The target is the ribonuclease P protein component from Alphaproteobacteria.

Target sequence: MSQPPRLKRRAEFLAVAGKGAKAPMPGLVLQFMPRGDDAPFRVGFTVTKKVGNAVVRNRTKRRLREAVRLALDPDLERGFDIVVIGRDKTAARPFTDLMEDVRKALARARRNAATAARPTAAEAAEPHIQSPDQAEAPSPAQALRP

Starting minibinder: DDDDDDMSRAELLYVAEGLLGNFQSFIEYFEKNGNEKGLREAREAHERLERLRDDALRELPEDAVGDPLLRRFVRRLERNIEVRNEFFDEYYQ

The predicted pose of the binder on its target:
């Protein structure tokens, strides 16, 4: 099984990491940016310092990479970039649960990206603030093109 | 000049604006749930990122790319993303 294509350029990784729509899961956070083409998805990985020392962080990144490889098919998943972020609970989470986290996170992040593209505060005239699960979506990738 | 992997000033500012929005969401969340420590830390992080944006606007030419000073700002941006990510465990409990 081939590895999914990776985000190669630092600017591309940083754009998704800063602007991507977010979906939290028990074992990770996934950020999602549509790309506007039909090429296979690309993925980047990072972990928080709370994951542990460098050995633990590197192992955790490898586990997340493998979870994505087995959970997502680049022939079917196309037209977007993602960043997968290891969090404090990632290291202890069983591998099959990480795979399911990836699948659920992608589905939720796509929904969150679609929802965040709508104006909510002005139209709703509501004093409520959004829940943590509805993070601000990035602008279209036009400003992020190389 | 080899600029293959360099982020432009415009790209840096675009990403910084996204992170400012993230910190604003953290501030609003911690205010609502009465988390005084999280609120103070999120405000401090937001202010540091505002300084990055303002410094970049003041110090970088509008068309900067491949500039060593710009690379220093990109490293500051990376550190701010790392800081933002550390909030996830508290924010996404």
């Amino acid at each position: 099984m081939s590895q999914p294509p990776r985000l190669k350029r630092r600017a591309e990784f940083l754009a998704v990491a800063g602007k991507g729509a977010k979906a939290p899961m028990p074992g990770l956070v996934l950020q999602f940016m549509p790309r506007g083409d039909d090429a296979p998805f690309r993925v980047g990985f990072t972990v928080t310092k709370k994951v542990g020392n460098a050995v633990v962080r590197n192992r955790t990144k490898r586990r997340l990479r493998e979870a994505v490889r087995l959970a997502l098919d680049p022939d079917l998943e196309r037209g977007f970039d993602i960043v997968v972020i290891g969090r404090d609970k990632t290291a202890a989470r069983p591998f099959t649960d990480l795979m399911e986290d990836v699948r659920k996170a992608l589905a939720r992040a796509r929904r969150n990206a679609a929802t965040a593209a709508r104006p909510t505060a002005a139209e709703a005239a509501e004093p409520h603030i959004q829940s943590p699960d509805q993070a601000e979506a990035p602008s279209p990738a036009q400003a992020l093109r190389p | 000049d080899d600029d293959d992997d360099d982020m432009s000033r415009a790209e840096l500012l675009y990403v910084a604006e996204g992170l400012l929005g993230n910190f604003q969401s953290f501030i609003e969340y911690f205010e609502k749930n009465g988390n005084e420590k999280g609120l103070r830390e999120a405000r401090e992080a937001h202010e540091r990122l505002e300084r990055l944006r303002d410094d970049a606007l003041r110090e970088l030419p509008e068309d900067a790319v491949g500039d060593p000073l710009l690379r220093r700002f990109v490293r500051r941006l990376e550190r701010n993303i790392e800081v933002r990510n550390e909030f996830f465990d508290e924010y996404y409990q």

Every structure and every change in binding described here comes from computation, and none has been measured.

## Round 1

What does D4→Y/N22→H/D89→N do to the starting design?

Prediction: Affinity falls sharply, and no reliable complex is modelled. The binder's D4 and N22 make little contact, but its D89 forms a salt bridge with target R87 and a hydrogen bond to the backbone of target D88. Asparagine keeps the shape without the charge, making the salt bridge a plausible loss. The starting sequence remains the working design.

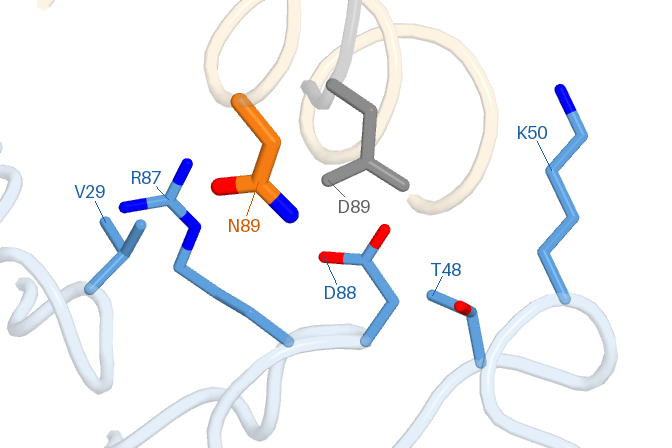
D89→N beside target T48, K50, R87 and D88, with the old side chain gray, the new one orange and target residues blue. Here and below, any dashes link polar atoms that lie close in one sampled model; a bond that most other predictions lack is treated as absent in the text.

## Round 2

How does the binder fare with V15→A/R84→Q/Y92→F?

Prediction: The combination is computed to be unfavorable and is dropped. In the binder's first helix, alanine at 15 still touches target L14 but loses target A15. In its third helix, glutamine at 84 keeps a hydrogen bond to the backbone of target A17 but loses the one to target Q31. As the binder shifts, its F92 leaves target P24, V29 and R87 for L144. Any of these losses could contribute.

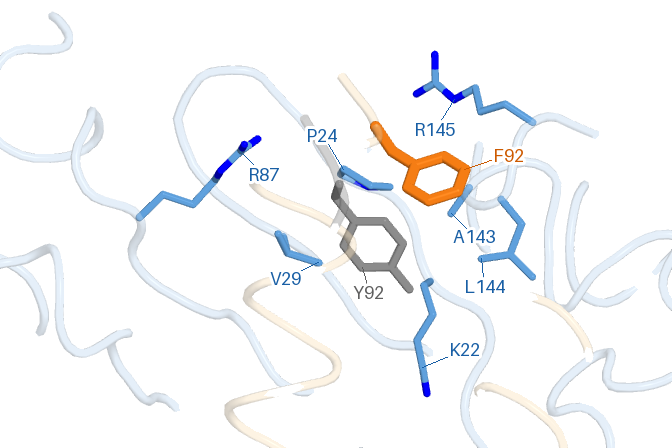
Y92→F with target P24, V29, R87 and L144.

## Round 3

What happens with M7→F/L70→M/N85→F/D89→A?

Prediction: This is expected to be a much weaker binder, with no dependable pose, so it is set aside. Alanine at 89 cannot pair with target R87. Phenylalanine may also crowd the spots where the binder's N85 meets target I85 and its M7 meets target A11 and L14.

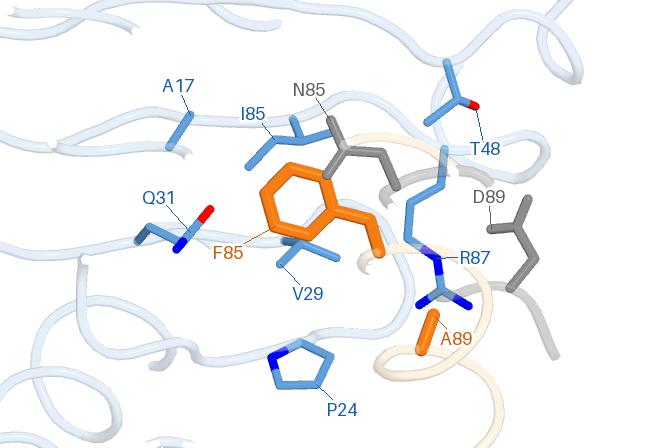
N85→F and D89→A near target T48, I85 and R87.

## Round 4

Where does M7→L/E11→Q/V15→L/R84→K lead?

Prediction: The changes are computed to be strongly unfavorable, and the working design stays. The binder's L7 keeps target A11 but loses L14, while its Q11 makes no lasting contact. Its L15 additionally reaches target K19, and its K84 preserves both of arginine's hydrogen bonds. The pose moves, however, and binder E86 loses its backbone hydrogen bond to target K50. These modest differences do not fully explain so large a drop.

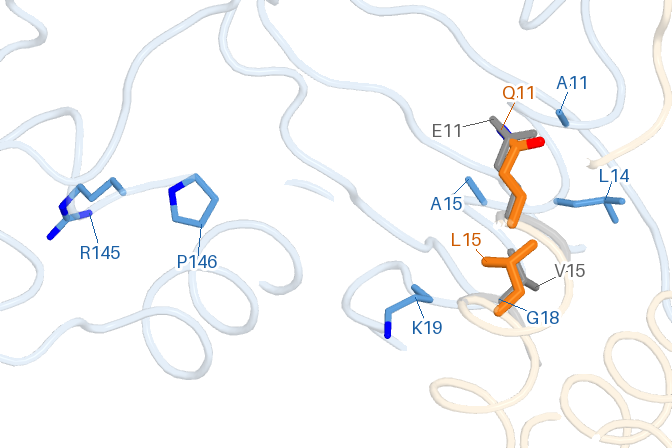
V15→L and E11→Q with target A11, L14, A15 and K19.

## Round 5

What is the effect of Y29→W/I81→T/R84→K/Q93→S?

Prediction: Affinity falls, and none of these is kept. Binder positions 29 and 93 lie away from the interface or at its fringe. The binder's T81 still touches target L14 and A17, and its K84 still bonds to target A17 and Q31. Threonine's hydroxyl may suit that nonpolar patch less well than isoleucine does, though the contacts give no clear cause.

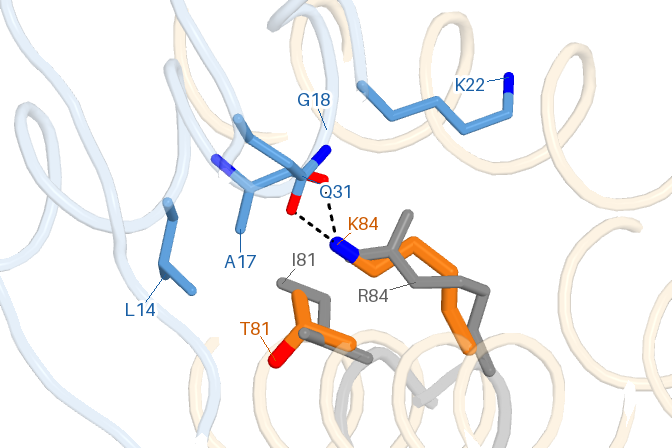
R84→K and I81→T facing target L14, A17, K22 and Q31.

## Round 6

How does E82→K/E86→I/Y92→R turn out?

Prediction: The set is predicted to be very damaging, yields no trustworthy complex and is discarded. The binder's E86 lies against target T48 and K49 and hydrogen-bonds to the K49 backbone, which an isoleucine side chain cannot do. Arginine at 92 replaces a ring resting on target P24 and V29. All three changes also make the binder more positive, probably a poor match for this basic surface.

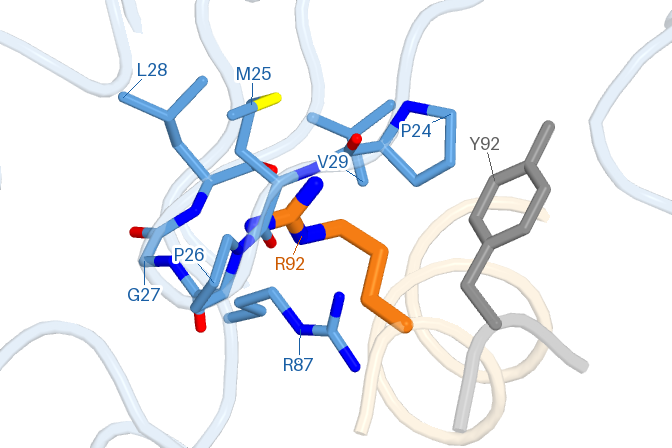
Y92→R, overlaid on the earlier pose, with target P24, V29 and R87.

## Round 7

What comes of Y14→N/E78→D/E86→A?

Prediction: Expect a far weaker binder with no settled pose, leaving the working design unchanged. Each change shortens a contacting side chain. The binder's Y14 lies against target K19, its E78 forms a salt bridge with target R10, and its E86 bonds to target K49. Aspartate keeps the charge at 78 but may lack the reach.

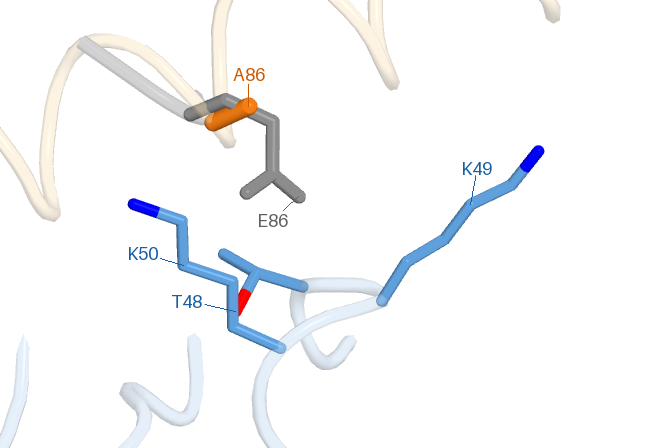
E86→A next to target T48, K49 and K50.

## Round 8

How does the design respond to M7→L/L19→S/G21→F?

Prediction: Affinity drops steeply, the model cannot place the binder with confidence, and the changes are dropped. The binder's L19 covers target G18, where the absence of a side chain leaves room for a bulky partner. Serine probably fills that space poorly. Leucine at 7 may fit target A11 and L14 less well than methionine, and phenylalanine at 21 adds bulk at a spot with almost no target contact.

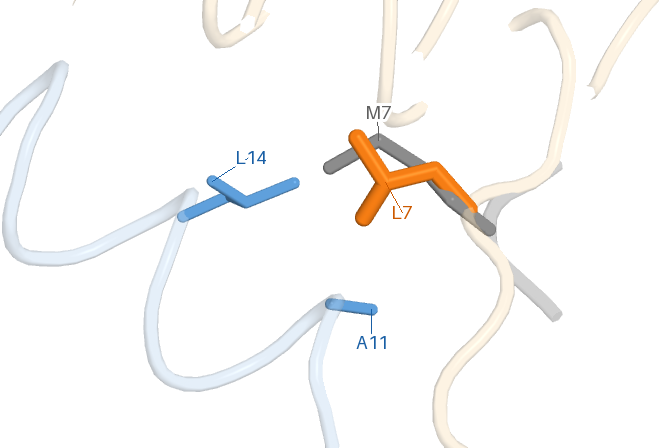
M7→L, overlaid on the earlier pose, beside target A11 and L14.

## Round 9

What does R84→E/E86→A/Y91→F bring?

Prediction: The trio is computed to be highly unfavorable and goes no further. Glutamate at binder position 84 turns a like-charge encounter with target K22 into a salt bridge, but gives up the hydrogen bonds to target A17 and Q31. The binder's A86 loses hold of target T48, K49 and K50, position 91 stays peripheral, and the pose shifts. The new charge pair apparently cannot offset the losses.

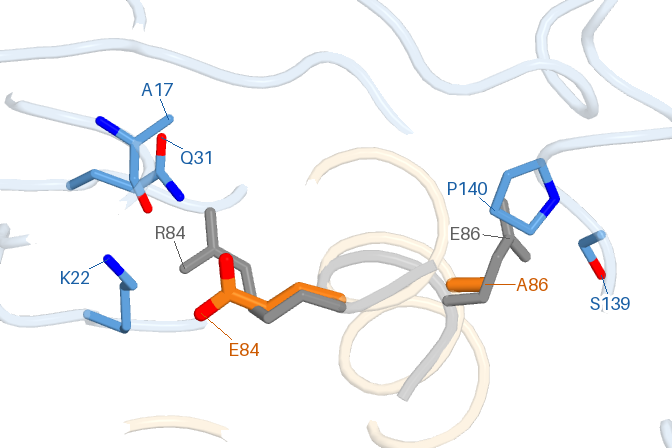
R84→E and E86→A, with the old binder overlaid on the new pose, and target A17, K22 and Q31.

## Round 10

What follows from N85→H/Y91→L/Y92→H?

Prediction: A large loss of affinity comes with no credible pose, so the working design stands. Histidine is bulkier than the binder's N85, which sits against target I85. At 92 it offers a smaller, more polar ring to target P24 and V29. Either could matter, while binder Y91 only grazes the target's tail.

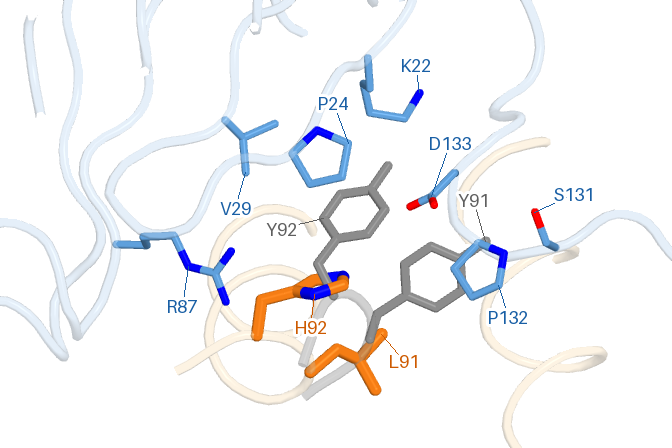
Y92→H and Y91→L, overlaid on the earlier pose, with target P24, V29, R87 and P132.

## Round 11

How does M7→V/Y14→F/R71→E/Y92→F compare?

Prediction: The set is predicted to be advantageous and becomes the working design. The binder's R71 has no stable partner, whereas E71 forms a salt bridge with target R10. Binder V7 also reaches R10 while keeping target A11 and L14. Binder F14 stays on target K19, trading a hydrogen bond to S139 for contact with M33.

The binder's F92 keeps its backbone bond to target R87 but leaves P24 and V29, both of which binder F88 touches in the shifted pose. Closer engagement of R10 is a reasonable explanation for the gain, though no change is tested alone.

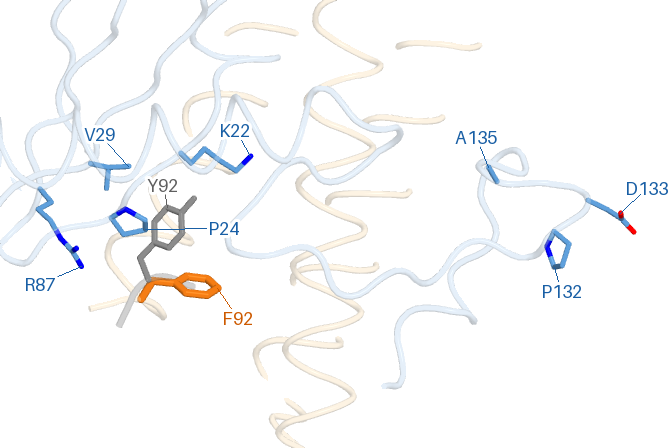
Y92→F with target K22, P24, V29 and R87.

## Round 12

What does V15→I/E71→R/E86→K/F88→N do to the working design?

Prediction: It is expected to bind far more weakly, with no reliable pose, and the changes are not kept. Arginine at 71 removes the acidic partner just gained for target R10. Lysine at 86 puts positive charge beside target K49, and asparagine at 88 replaces a ring covering target K22, P24 and V29. Both repulsion and lost nonpolar contact are plausible causes.

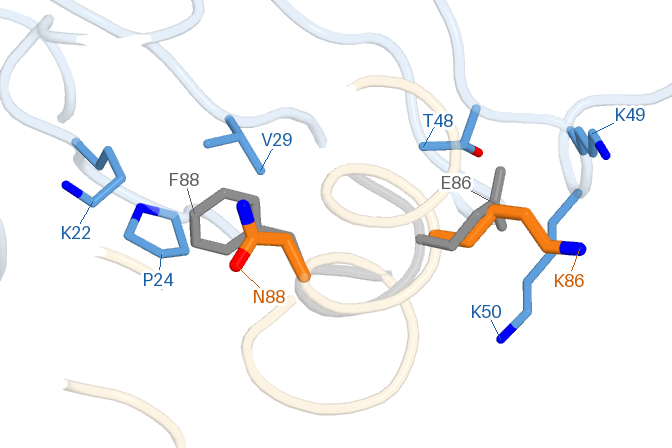
E86→K and F88→N, overlaid on the earlier pose, with target P24, V29, K49 and K50.

## Round 13

What is the outcome of L19→D/R84→K/N85→L/Q93→R?

Prediction: These changes are predicted to be severely damaging and are dropped, with no convincing complex to inspect. Aspartate at 19 brings a charge to where leucine covers target G18, which may be costly to bury. Lysine at 84 has fewer hydrogen-bond donors than arginine for target A17 and Q31. Leucine at 85 might seem suited to target I85, but its own effect cannot be separated out.

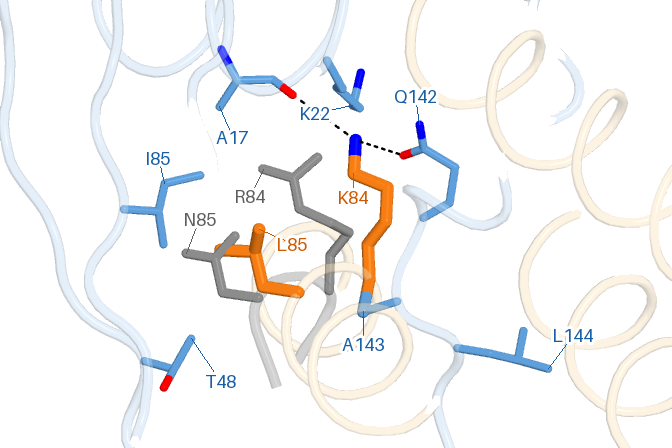
R84→K and N85→L near target A17, K22, T48 and I85.

## Round 14

How does the binder handle D3→N/Q24→L/E86→Q?

Prediction: Affinity falls a long way, and the working design is retained. The binder adopts a different pose, with its N3 against target R10 and F13 and its Q86 off target T48 and K49. Neither D3 nor Q24 of the binder has a lasting target contact beforehand, so suspicion falls on position 86. Glutamine is about glutamate's size, suggesting that the charge matters.

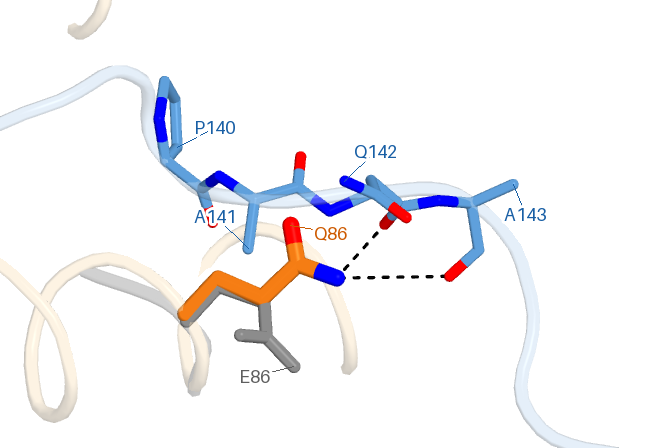
E86→Q, with the old binder overlaid on the new pose, and target P140, A141, Q142 and A143.

## Round 15

What results from D4→S/V15→Y/I81→W/Q93→E?

Prediction: The combination is computed to be very unfavorable and is left behind. The binder's W81 adds contacts with target F13, T46 and V83 and a hydrogen bond to Q31, and its Y15 reaches target A15. However, serine at 4 gives up a salt bridge with target R9, and binder V7 loses target R10 as the pose shifts. The large rings may push the binder out of position despite touching more of the target.

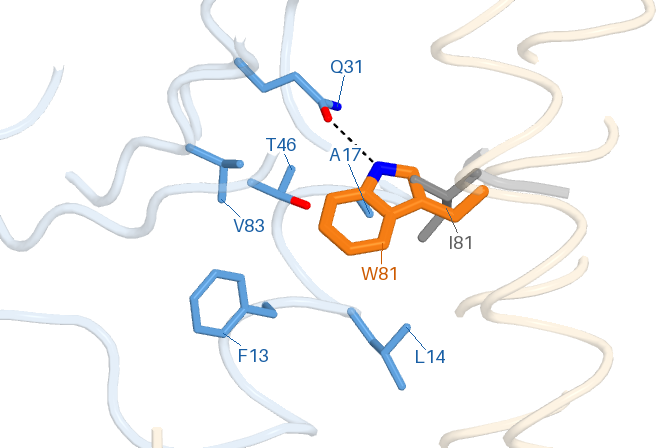
I81→W among target F13, A17, Q31, T46 and V83.

## Round 16

What happens with D6→R/V15→A/F88→L?

Prediction: Affinity rises, and all three changes join the working design. The binder's D6 only grazes target A11, while R6 makes a backbone hydrogen bond to target R9. Binder A15 keeps target L14. Binder L88 stays on target K22 and V29 but gives up P24 and a backbone bond to R87.

In the adjusted pose, binder D5 gains a backbone bond to target R10, and binder E11 a salt bridge with target R9. The smaller side chains may let the binder settle more closely. V15→A, like the retained Y92→F, also appears in the unfavorable round 2, so a group's outcome is no verdict on each member.

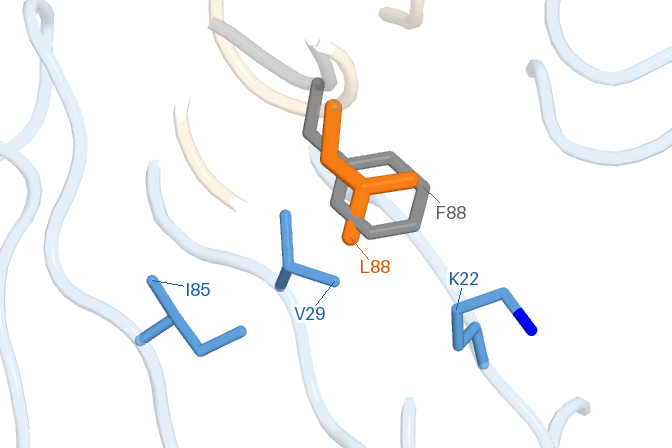
F88→L, with the old binder overlaid on the new pose, beside target K22, V29 and I85.

## The final design

The best design combines rounds 11 and 16, carrying D6→R/M7→V/Y14→F/V15→A/R71→E/F88→L/Y92→F. Its interface is modelled with confidence, and it is expected to bind much more strongly than the starting design.

Final sequence: DDDDDRVSRAELLFAAEGLLGNFQSFIEYFEKNGNEKGLREAREAHERLERLRDDALRELPEDAVGDPLLERFVRRLERNIEVRNEFLDEYFQ

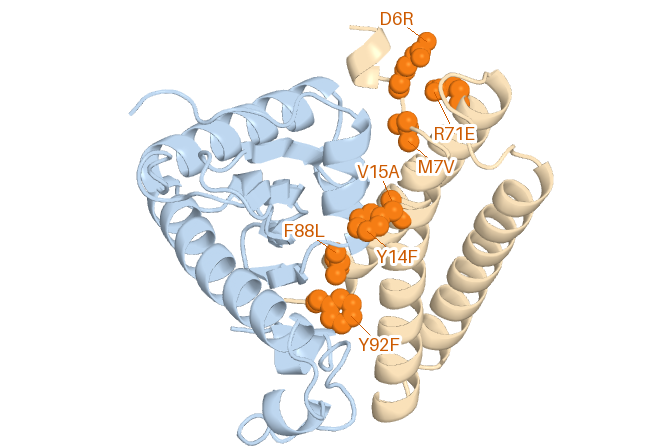
The final complex, with the target pale blue, the binder pale orange and side chains that differ from the start shown as orange spheres.

## What this target wants

The predictions favor acidic side chains facing the target's basic ones: binder E11 with target R9, E71 and E78 with R10, D89 with R87, and E90 with K50. The binder's N-terminal loop adds backbone hydrogen bonds to target R9 and R10.

They also favor keeping the polar group on the binder's third helix: R84 for target A17 and Q31, N85 against target I85, E86 for target K49, and D89. Every variant altering one of these is predicted to be weaker, although always alongside other changes.

For packing, the predictions favor compact nonpolar residues at binder positions 7, 15 and 81, against the target helix spanning A11 to A17. Leucine suits position 19 over target G18 and position 88 on target V29, while phenylalanine serves at 14 and 92, against target K19 and P24 respectively.

The changes to avoid, on these predictions, are removing the charge at binder positions 86 or 89, placing large rings at 15, 81 or 85, and putting polar residues at 19, 88 or 92.